# Swapping residues on a minibinder for an AA1-like domain

The surface this binder covers combines a greasy helical patch with the exposed backbone of a neighbouring strand. It belongs to the AA1-like domain-containing protein from Diaporthales, and the binder is a 67-residue minibinder. Every pose and every binding outcome below is computed by a model; nothing has been measured.

Target sequence: MQISLVAGLALIAGAQAHLWSKPAVKLINRPKENVASNYTWTISDWTANCADSGCFSDFNVSAAAWKTSIPAFSASCSAGPEGAAYQRCDILDDEAETHLVSARLLPSNSTEAGAHLAVSYEFVDPNAEGTYWNYTAFADAPYTHAESGSSRFTVTPSQIWGVA

Starting binder sequence: GSLLVVQVFINIKLGLEIVMLHDVKTDKYYEVKVLGKNVTVTEITKEQQEERIAEIKRKAAEGDDDI

Structure prediction before any mutation:
């Protein structure tokens, strides 16, 4: 299902028409178009373990560029313990001054449900100097105690922030 | 134009979009909330806008959908 701000903006066109100037409408519409078109990130080399000091994870996250709107990124992340604030990842691409990637493990009542990962990618809009966006994805992934098998999965961002 | 976008928030799973605006000509602030096809425009104070932005960011960071 696609939800469009353009359709919503048309519903309030009367006395408020000047509030929906062309540039503002374009800014609002781009994030929805990107998310609606199967933009995904790859998590790789996922490890996540619990010890006396808490539960922690390490992984890489990356995405190809999406059209001209969202730059490619690659980062190496550590997250934890559960409930800690976002921790900055190490940027692995050449754009460290225009990218910020951060990760955390959300609070949980039980490790049996797995780790509740949040990853945030913040970048300068390549088409609008002075604007930046934050895309955040959420995923559940297993704690990997003695587990063999896949350490790779994909996530799709579901929250978007923008500052004009 | 006189209308600046201060902040945008989108939650795809909820079908929720929030746009915070500042009209520099009139020095008025607005919150536009879109939920599905329903659009609400509310005039708010600068202080209310700042508090609302902070609350939304905090809830988003915690994975809290009650915004």
């Amino acid at each position: 299902m696609q939800i469009s701000l353009v359709a919503g903006l048309a519903l309030i066109a009367g006395a408020q028409a000047h509030l929906w100037s062309k540039p503002a409408v374009k800014l609002i519409n781009r994030p929805k178009e990107n998310v609606a078109s199967n933009y995904t990130w790859t998590i790789s080399d996922w490890t996540a373990n619990c010890a006396d000091s808490g539960c922690f994870s390490d992984f890489n996250v990356s995405a190809a560029a999406w059209k001209t709107s969202i730059p490619a990124f690659s980062a190496s992340c550590s997250a934890g313990p559960e409930g800690a604030a976002y921790q900055r990842c190490d940027i692995l691409d050449d754009e460290a001054e225009t990218h910020l990637v951060s990760a955390r493990l959300l609070p949980s009542n039980s490790t049996e449900a797995g780790a509740h990962l949040a990853v945030s990618y913040e970048f300068v809009d390549p088409n609008a100097e002075g604007t930046y966006w934050n895309y955040t994805a959420f995923a559940d992934a297993p704690y990997t105690h003695a587990e063999s098998g896949s350490s790779r999965f994909t996530v799709t961002p579901s929250q978007i922030w923008g500052v004009a | 134009g006189s209308l600046l976008v201060v902040q945008v928030f989108i939650n795809i799973k909820l079908g929720l979009e929030i746009v915070m605006l500042h009209d520099v000509k009139t020095d008025k602030y607005y919150e536009v909330k879109v939920l599905g096809k329903n659009v609400t425009v509310t005039e708010i104070t600068k202080e209310q806008q700042e508090e609302r932005i902070a609350e939304i960011k905090r809830k988003a960071a915690e994975g809290d959908d009650d915004i």

In the starting model, the binder's first strand runs beside the target strand, with backbone hydrogen bonds from binder Val8, Ile10 and Ile12 to target Gly162, Ile160 and Ser158. Binder Val5 and Val19 rest on the target's helical patch (Ala24, Leu27, Ile28), and binder Glu17 forms a salt bridge with target Lys32. The binder's helix adds Lys57 against target Trp161 and Ala61 against target Tyr86. Each variant below changes one or two residues of the running best, which at first is this starting design.

1. The first variant is V8L/F9W, two neighbours on the binder's first strand. Next to the running best, it is predicted to bind the target worse. Val8 holds a backbone hydrogen bond to target Gly162, and Phe9 lies on target Gln159 and Trp161. The variant has no reliably modelled pose, so its new contacts can't be read. Both replacements are bulkier, which may disturb a close fit, but the pair can't be separated. The running best stays as it was.

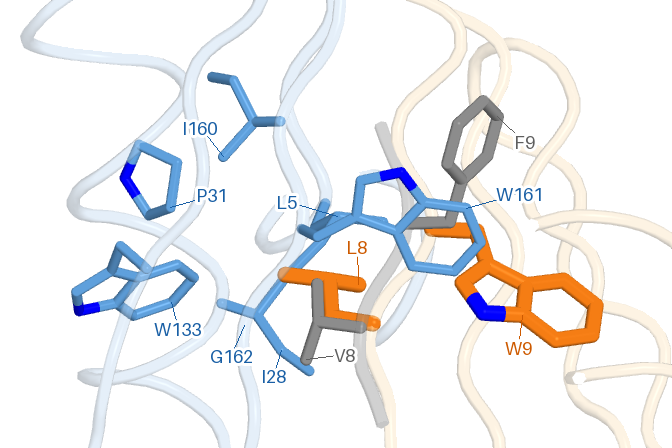
V8L and F9W laid onto the earlier design's pose, with old side chains gray, new ones orange and target residues blue, including Ile160, Trp161 and Gly162. Throughout, dashed lines are the polar contacts of just the one model drawn; only those that persist from model to model count as bonds in the text.

2. Next comes G15T/V19I, both on the binder's second strand. The thing to know about G15T/V19I is that it is predicted to weaken the interaction with the target. Gly15 has no steady target contact, while Val19 sits against target Ile28. The model again gives no dependable pose, so the contacts leave the result unexplained. Neither swap is kept.

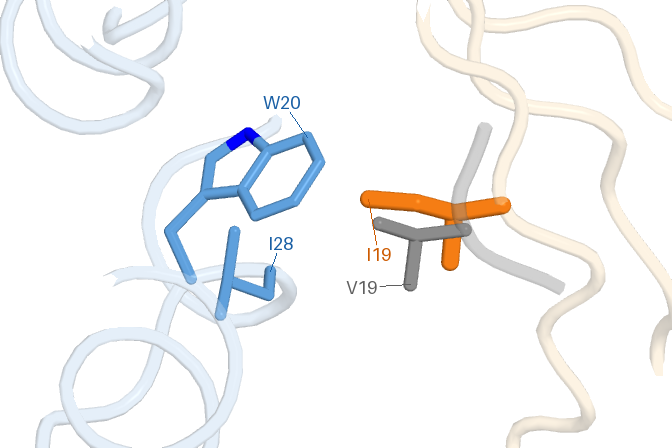
V19I laid onto the earlier design's pose, near target Trp20 and Ile28.

3. G15D/V34Q returns to position 15 and adds a swap on the third strand. The G15D/V34Q variant is predicted to show far stronger binding than the running best. Asp15 now forms a salt bridge with target Lys32, where glycine had no side chain to offer. Position 34 has no steady target contact before or after. Opposite charges probably help, though the pair leaves Gln34's share unknown. Both swaps carry forward.

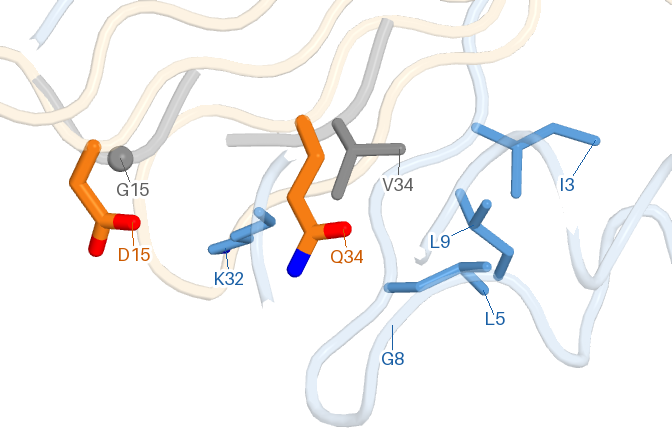
G15D and V34Q, with target Lys32 and Leu9 among the residues drawn.

4. V39A/E62D trims two side chains, one on the fourth strand and one on the helix. Next to the running best, the V39A/E62D variant is predicted to bind the target better. Glu62 only grazes target Arg104 and Leu106; Asp62, equally negative but shorter, forms a salt bridge with Arg104. At position 39, the slight contact moves from target Leu9 to target Ile12. The new salt bridge is a likely contributor, but the two swaps arrive together. Both carry forward.

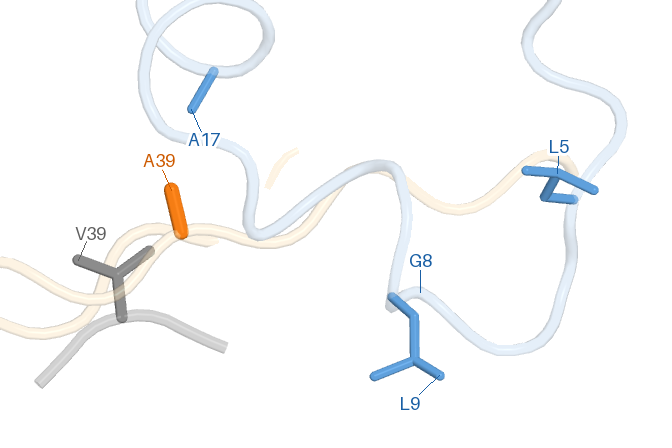
V39A, beside target Leu5, Gly8, Leu9 and Ala17.

5. G63H changes a loop residue just after the binder's helix. The thing to know about G63H is that it is predicted to weaken the interaction with the target greatly. Gly63 has only slight contact with target Phe138, whereas His63 lies against both Phe138 and target Leu106. Yet the pose shifts, and binder Val32 loses its place on target Trp20. The larger side chain may gain its local contact by displacing the rest. Gly63 stays.

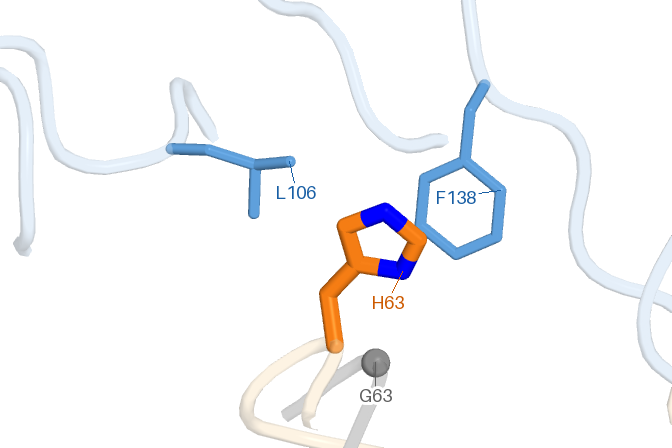
G63H, beside target Leu106 and Phe138.

6. K57E/A61P alters two helix positions. The K57E/A61P variant is predicted to show far weaker binding than the running best. In the running best, Lys57 hydrogen-bonds to target Tyr132 and lies on target Trp161; Ala61 rests on target Tyr86, and its backbone hydrogen-bonds to target Arg104. No trustworthy pose emerges for the variant. Glutamate reverses the charge and proline tends to disrupt helices, so either swap could be responsible. Neither is kept.

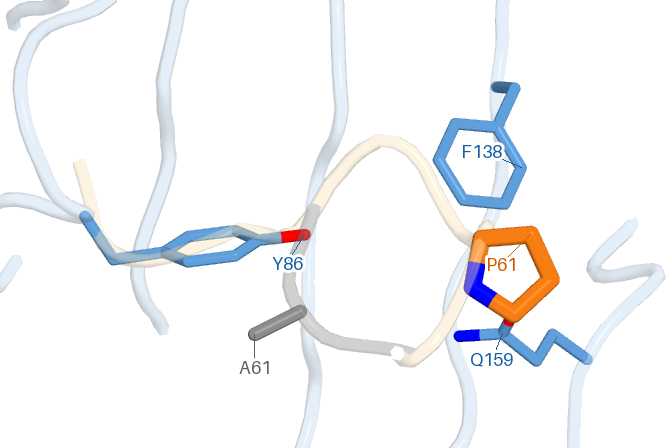
A61P laid onto the earlier design's pose, near target Tyr86, Phe138 and Gln159.

7. A39V/K57D restores valine at position 39 and puts aspartate on the helix. Next to the running best, the A39V/K57D variant is predicted to bind the target far worse. Asp57 only skims target Trp161 and loses the hydrogen bond to target Tyr132. The pose shifts, and the helix also gives up the backbone hydrogen bonds from binder Ala60 and Ala61, along with Asp62's salt bridge to target Arg104. Aspartate is shorter than lysine and oppositely charged, a plausible cause that this pair can't isolate. The running best is unchanged.

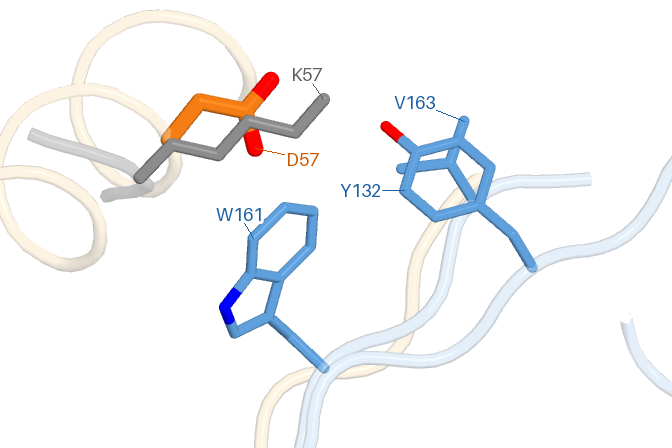
K57D, beside target Tyr132, Trp161 and Val163.

8. K57D now appears alone. The thing to know about K57D is that it is predicted to weaken the interaction with the target greatly, even without a partner. Lysine's contacts with target Tyr132 and Trp161 are the ones at stake, although the variant's own pose is too uncertain to show what replaces them. The loss of lysine's length and positive charge is a reasonable inference. Lys57 stays.

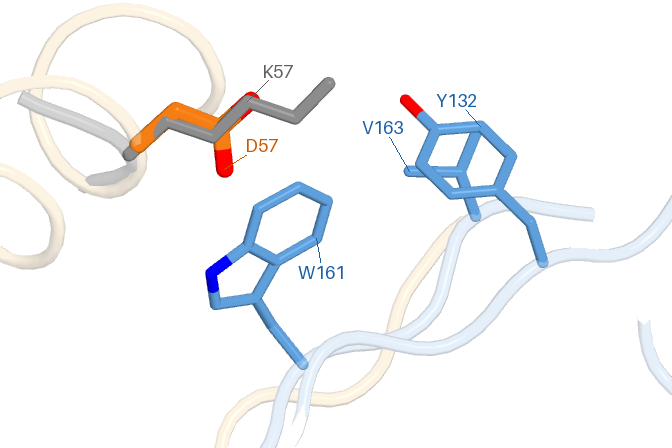
K57D alone, laid onto the earlier design's pose near target Tyr132, Trp161 and Val163.

9. I10Q/I67L pairs a first-strand swap with one in the loop at the chain's end. The I10Q/I67L variant is predicted to show binding on par with the running best. Gln10 keeps its place on target Pro31 and its backbone hydrogen bond to target Ile160, but loses contact with target Lys32. Position 67 has no steady target contact either way. As the pose shifts, binder Asn11 and Ile12 gain packing on target Gln159 and Ile160, while Ala60 and Ala61 lose backbone hydrogen bonds. These changes may offset one another. Neither swap is kept.

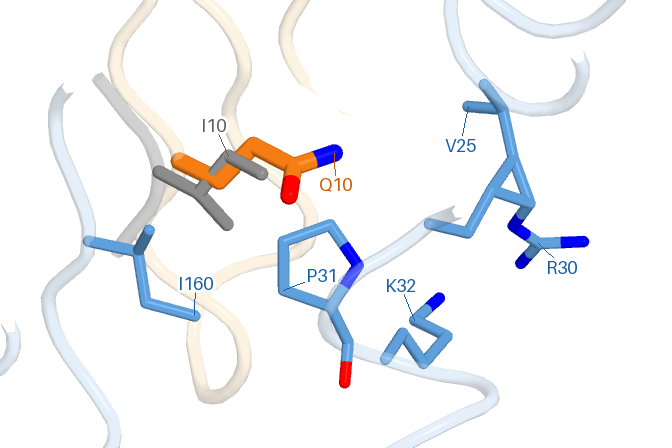
I10Q, with target Pro31, Lys32 and Ile160 among the residues drawn.

10. A39L puts a larger greasy side chain on the fourth strand. Next to the running best, the A39L variant is predicted to bind the target worse. Leu39 makes only slight contact with target Leu5 and Gly8. Meanwhile the pose shifts, costing binder Val6's backbone hydrogen bond to target Ala164, Ile12's packing on target Val35 and Ala60's backbone hydrogen bond to target Gln159. The added bulk probably pushes on the interface without earning a firm contact. Ala39 stays.

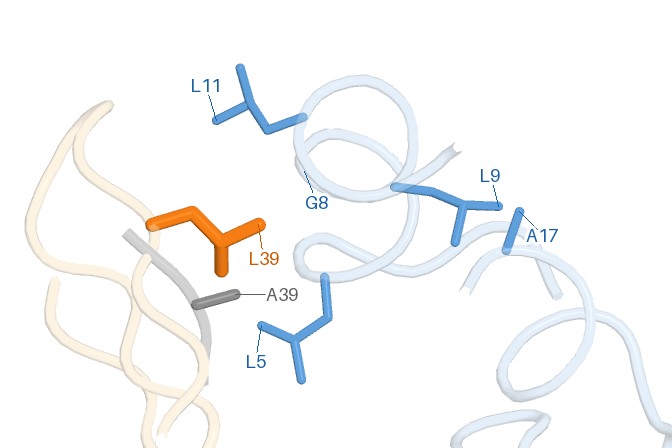
A39L, beside target Leu5, Gly8, Leu9, Leu11 and Ala17.

11. Q7F swaps a polar first-strand residue for an aromatic one. The thing to know about Q7F is that it is predicted to strengthen the interaction with the target greatly. Gln7 only brushes target Gly162 and Val163, while Phe7 packs against target Trp161 and Val163. This happens even though binder Ala60 and Ala61 lose backbone hydrogen bonds. A greasy aromatic ring suits these neighbours, which likely explains the gain. Phe7 joins the running best.

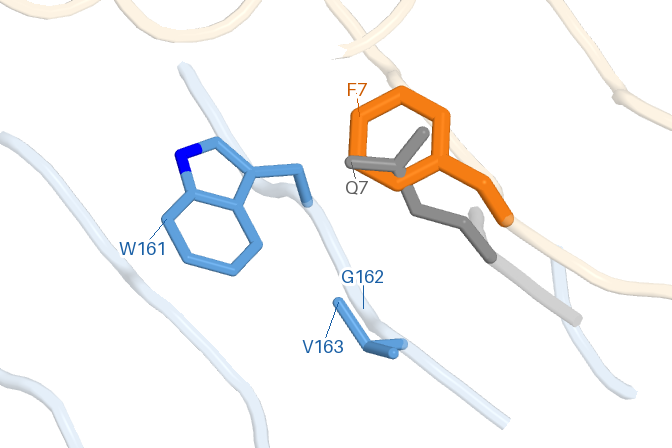
Q7F, beside target Trp161, Gly162 and Val163.

12. Q34T/T40F changes the third and fourth strands. The Q34T/T40F variant is predicted to show binding on par with the running best. Neither position has a steady target contact before or after. Elsewhere, binder Asn11 gains a hydrogen bond to target Gln159 and Glu17 loses its packing on target Ile28, a possible trade-off. Neither swap is kept.

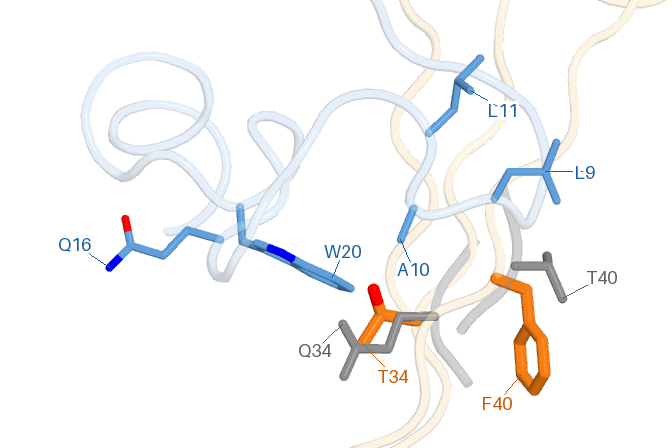
Q34T and T40F, with target Leu9, Gln16 and Trp20 among the residues drawn.

13. F7L/K57Q revisits the first strand and the helix. Next to the running best, the F7L/K57Q variant is predicted to bind the target far worse. Leu7 keeps target Val163 but loses Trp161; Gln57 still lies on Trp161, without lysine's charge. The pose shifts too. Losing an aromatic ring and a positive charge may both matter, but the pair hides their shares. Phe7 and Lys57 stay.

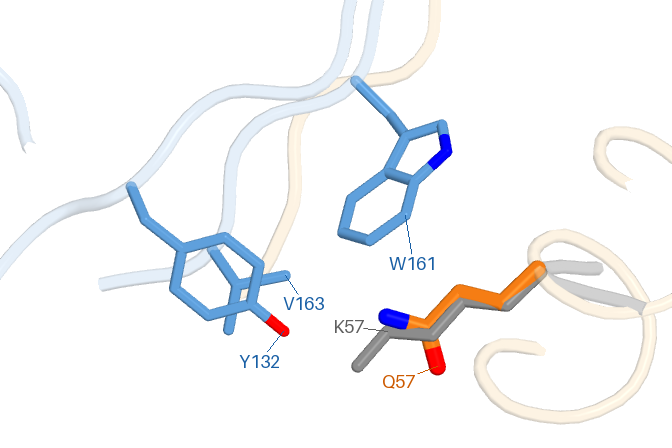
K57Q, beside target Tyr132, Trp161 and Val163.

14. Y30F/E43Y changes the third and fourth strands. The thing to know about Y30F/E43Y is that it is predicted to leave the interaction with the target about as strong as before. Position 30 has no steady target contact in either version, while Tyr43 gains a hydrogen bond to target Gln16. The pose shifts, and that new bond brings no net benefit in the prediction. Neither swap is kept.

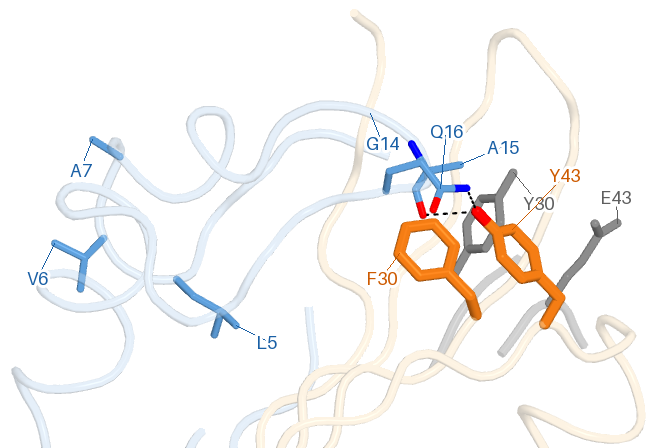
Y30F and E43Y, with target Leu5, Ala15 and Gln16 among the residues drawn.

15. Q34E makes a single change on the third strand. The Q34E variant is predicted to show far weaker binding than the running best. Gln34 has no steady target contact, and the variant lacks a dependable pose, so the contacts don't explain the drop. Glutamate is nearly the same size as glutamine, which makes its negative charge the likelier issue. Gln34 stays.

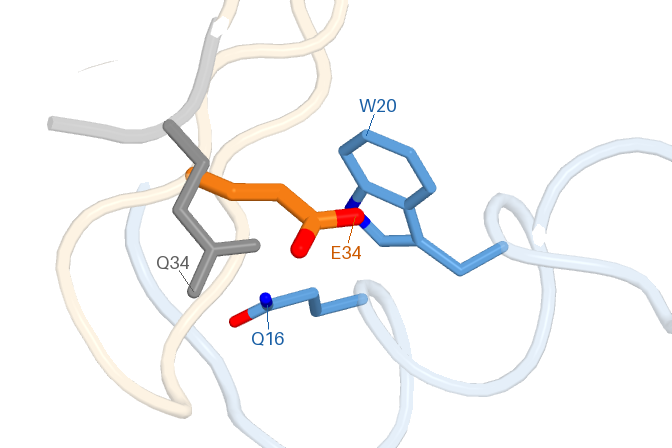
Q34E laid onto the earlier design's pose, near target Gln16 and Trp20.

16. V8M/A61G touches the first strand and the helix. Next to the running best, the V8M/A61G variant is predicted to bind the target far worse. Val8 supplies the backbone hydrogen bond to target Gly162; Ala61 packs on target Tyr86 and hydrogen-bonds to it through its backbone. The variant's pose is unreliable. Methionine is longer than valine, and glycine loosens helices, so either could contribute. Neither swap is kept.

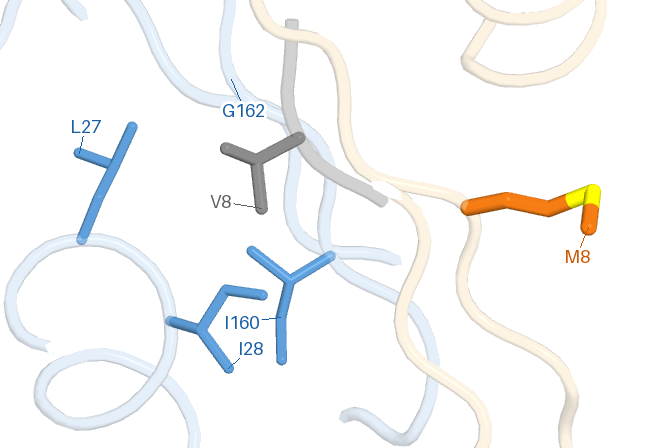
V8M laid onto the earlier design's pose, near target Leu27, Ile28, Ile160 and Gly162.

17. E43F/K57Y places aromatic rings on the fourth strand and the helix. The thing to know about E43F/K57Y is that it is predicted to weaken the interaction with the target greatly. Phe43 gains packing on target Leu9, and Tyr57 still lies on target Trp161. But the pose shifts, and Ala61's backbone hydrogen bond moves from target Tyr86 to target Arg104. Tyrosine lacks lysine's positive charge, one possible reason among several. Neither swap is kept.

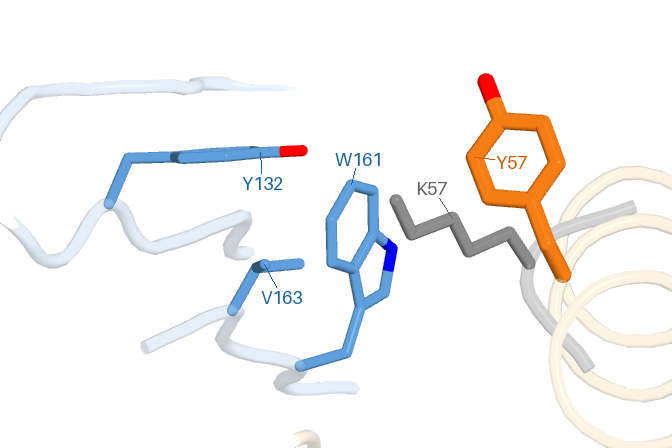
K57Y, beside target Tyr132, Trp161 and Val163.

18. A39V/D62R again tries valine on the fourth strand, now with arginine on the helix. The A39V/D62R variant is predicted to show far weaker binding than the running best. Asp62's salt bridge with target Arg104 disappears; Arg62 merely skims Arg104, Leu106 and Phe138. Val39 has no steady target contact, and the shifted pose loses binder Ile12's packing on target Val35. Bringing two positive charges together probably hurts, though the swaps aren't separated. Ala39 and Asp62 stay.

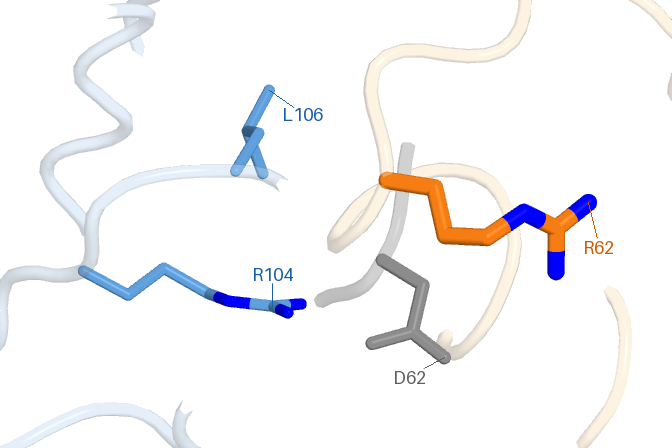
D62R, beside target Arg104 and Leu106.

The overall best is therefore the Q7F variant, which also carries G15D, V34Q, V39A and E62D. It is predicted to bind far better than the starting design.

Final binder sequence: GSLLVVFVFINIKLDLEIVMLHDVKTDKYYEVKQLGKNATVTEITKEQQEERIAEIKRKAADGDDDI

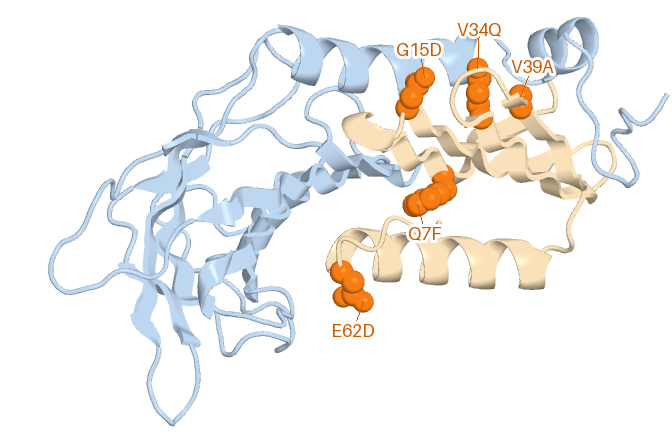
The whole final complex, with the target pale blue, the binder pale orange and the side chains that differ from the start shown as orange spheres.

What this target wants, according to the predictions, is a first strand that keeps its backbone hydrogen bonds while offering greasy side chains. Position 7 favors phenylalanine against target Trp161 and Val163, the clearest single gain. Position 8 seems best left as valine, since leucine and methionine both come with predicted losses, though always alongside another swap. Position 10 appears more tolerant: glutamine there, paired with I67L, costs little in the model.

Charge should answer charge. Acids at binder positions 17 and 15 suit target Lys32, and aspartate at 62 suits target Arg104, although the gains at 15 and 62 come in pairs. Position 57 favors lysine beside target Trp161: aspartate fares far worse even alone, and glutamate, glutamine and tyrosine all accompany large predicted losses.

Small residues matter too. The predictions favor alanine at 39 over leucine, and probably over valine, as well as glycine over histidine at 63. Alanine at 61 looks safer than proline or glycine, with the doubt that paired swaps leave. Finally, avoid a negative charge at position 34, even though that residue has no steady target contact, and don't assume that one new contact pays for a shifted pose.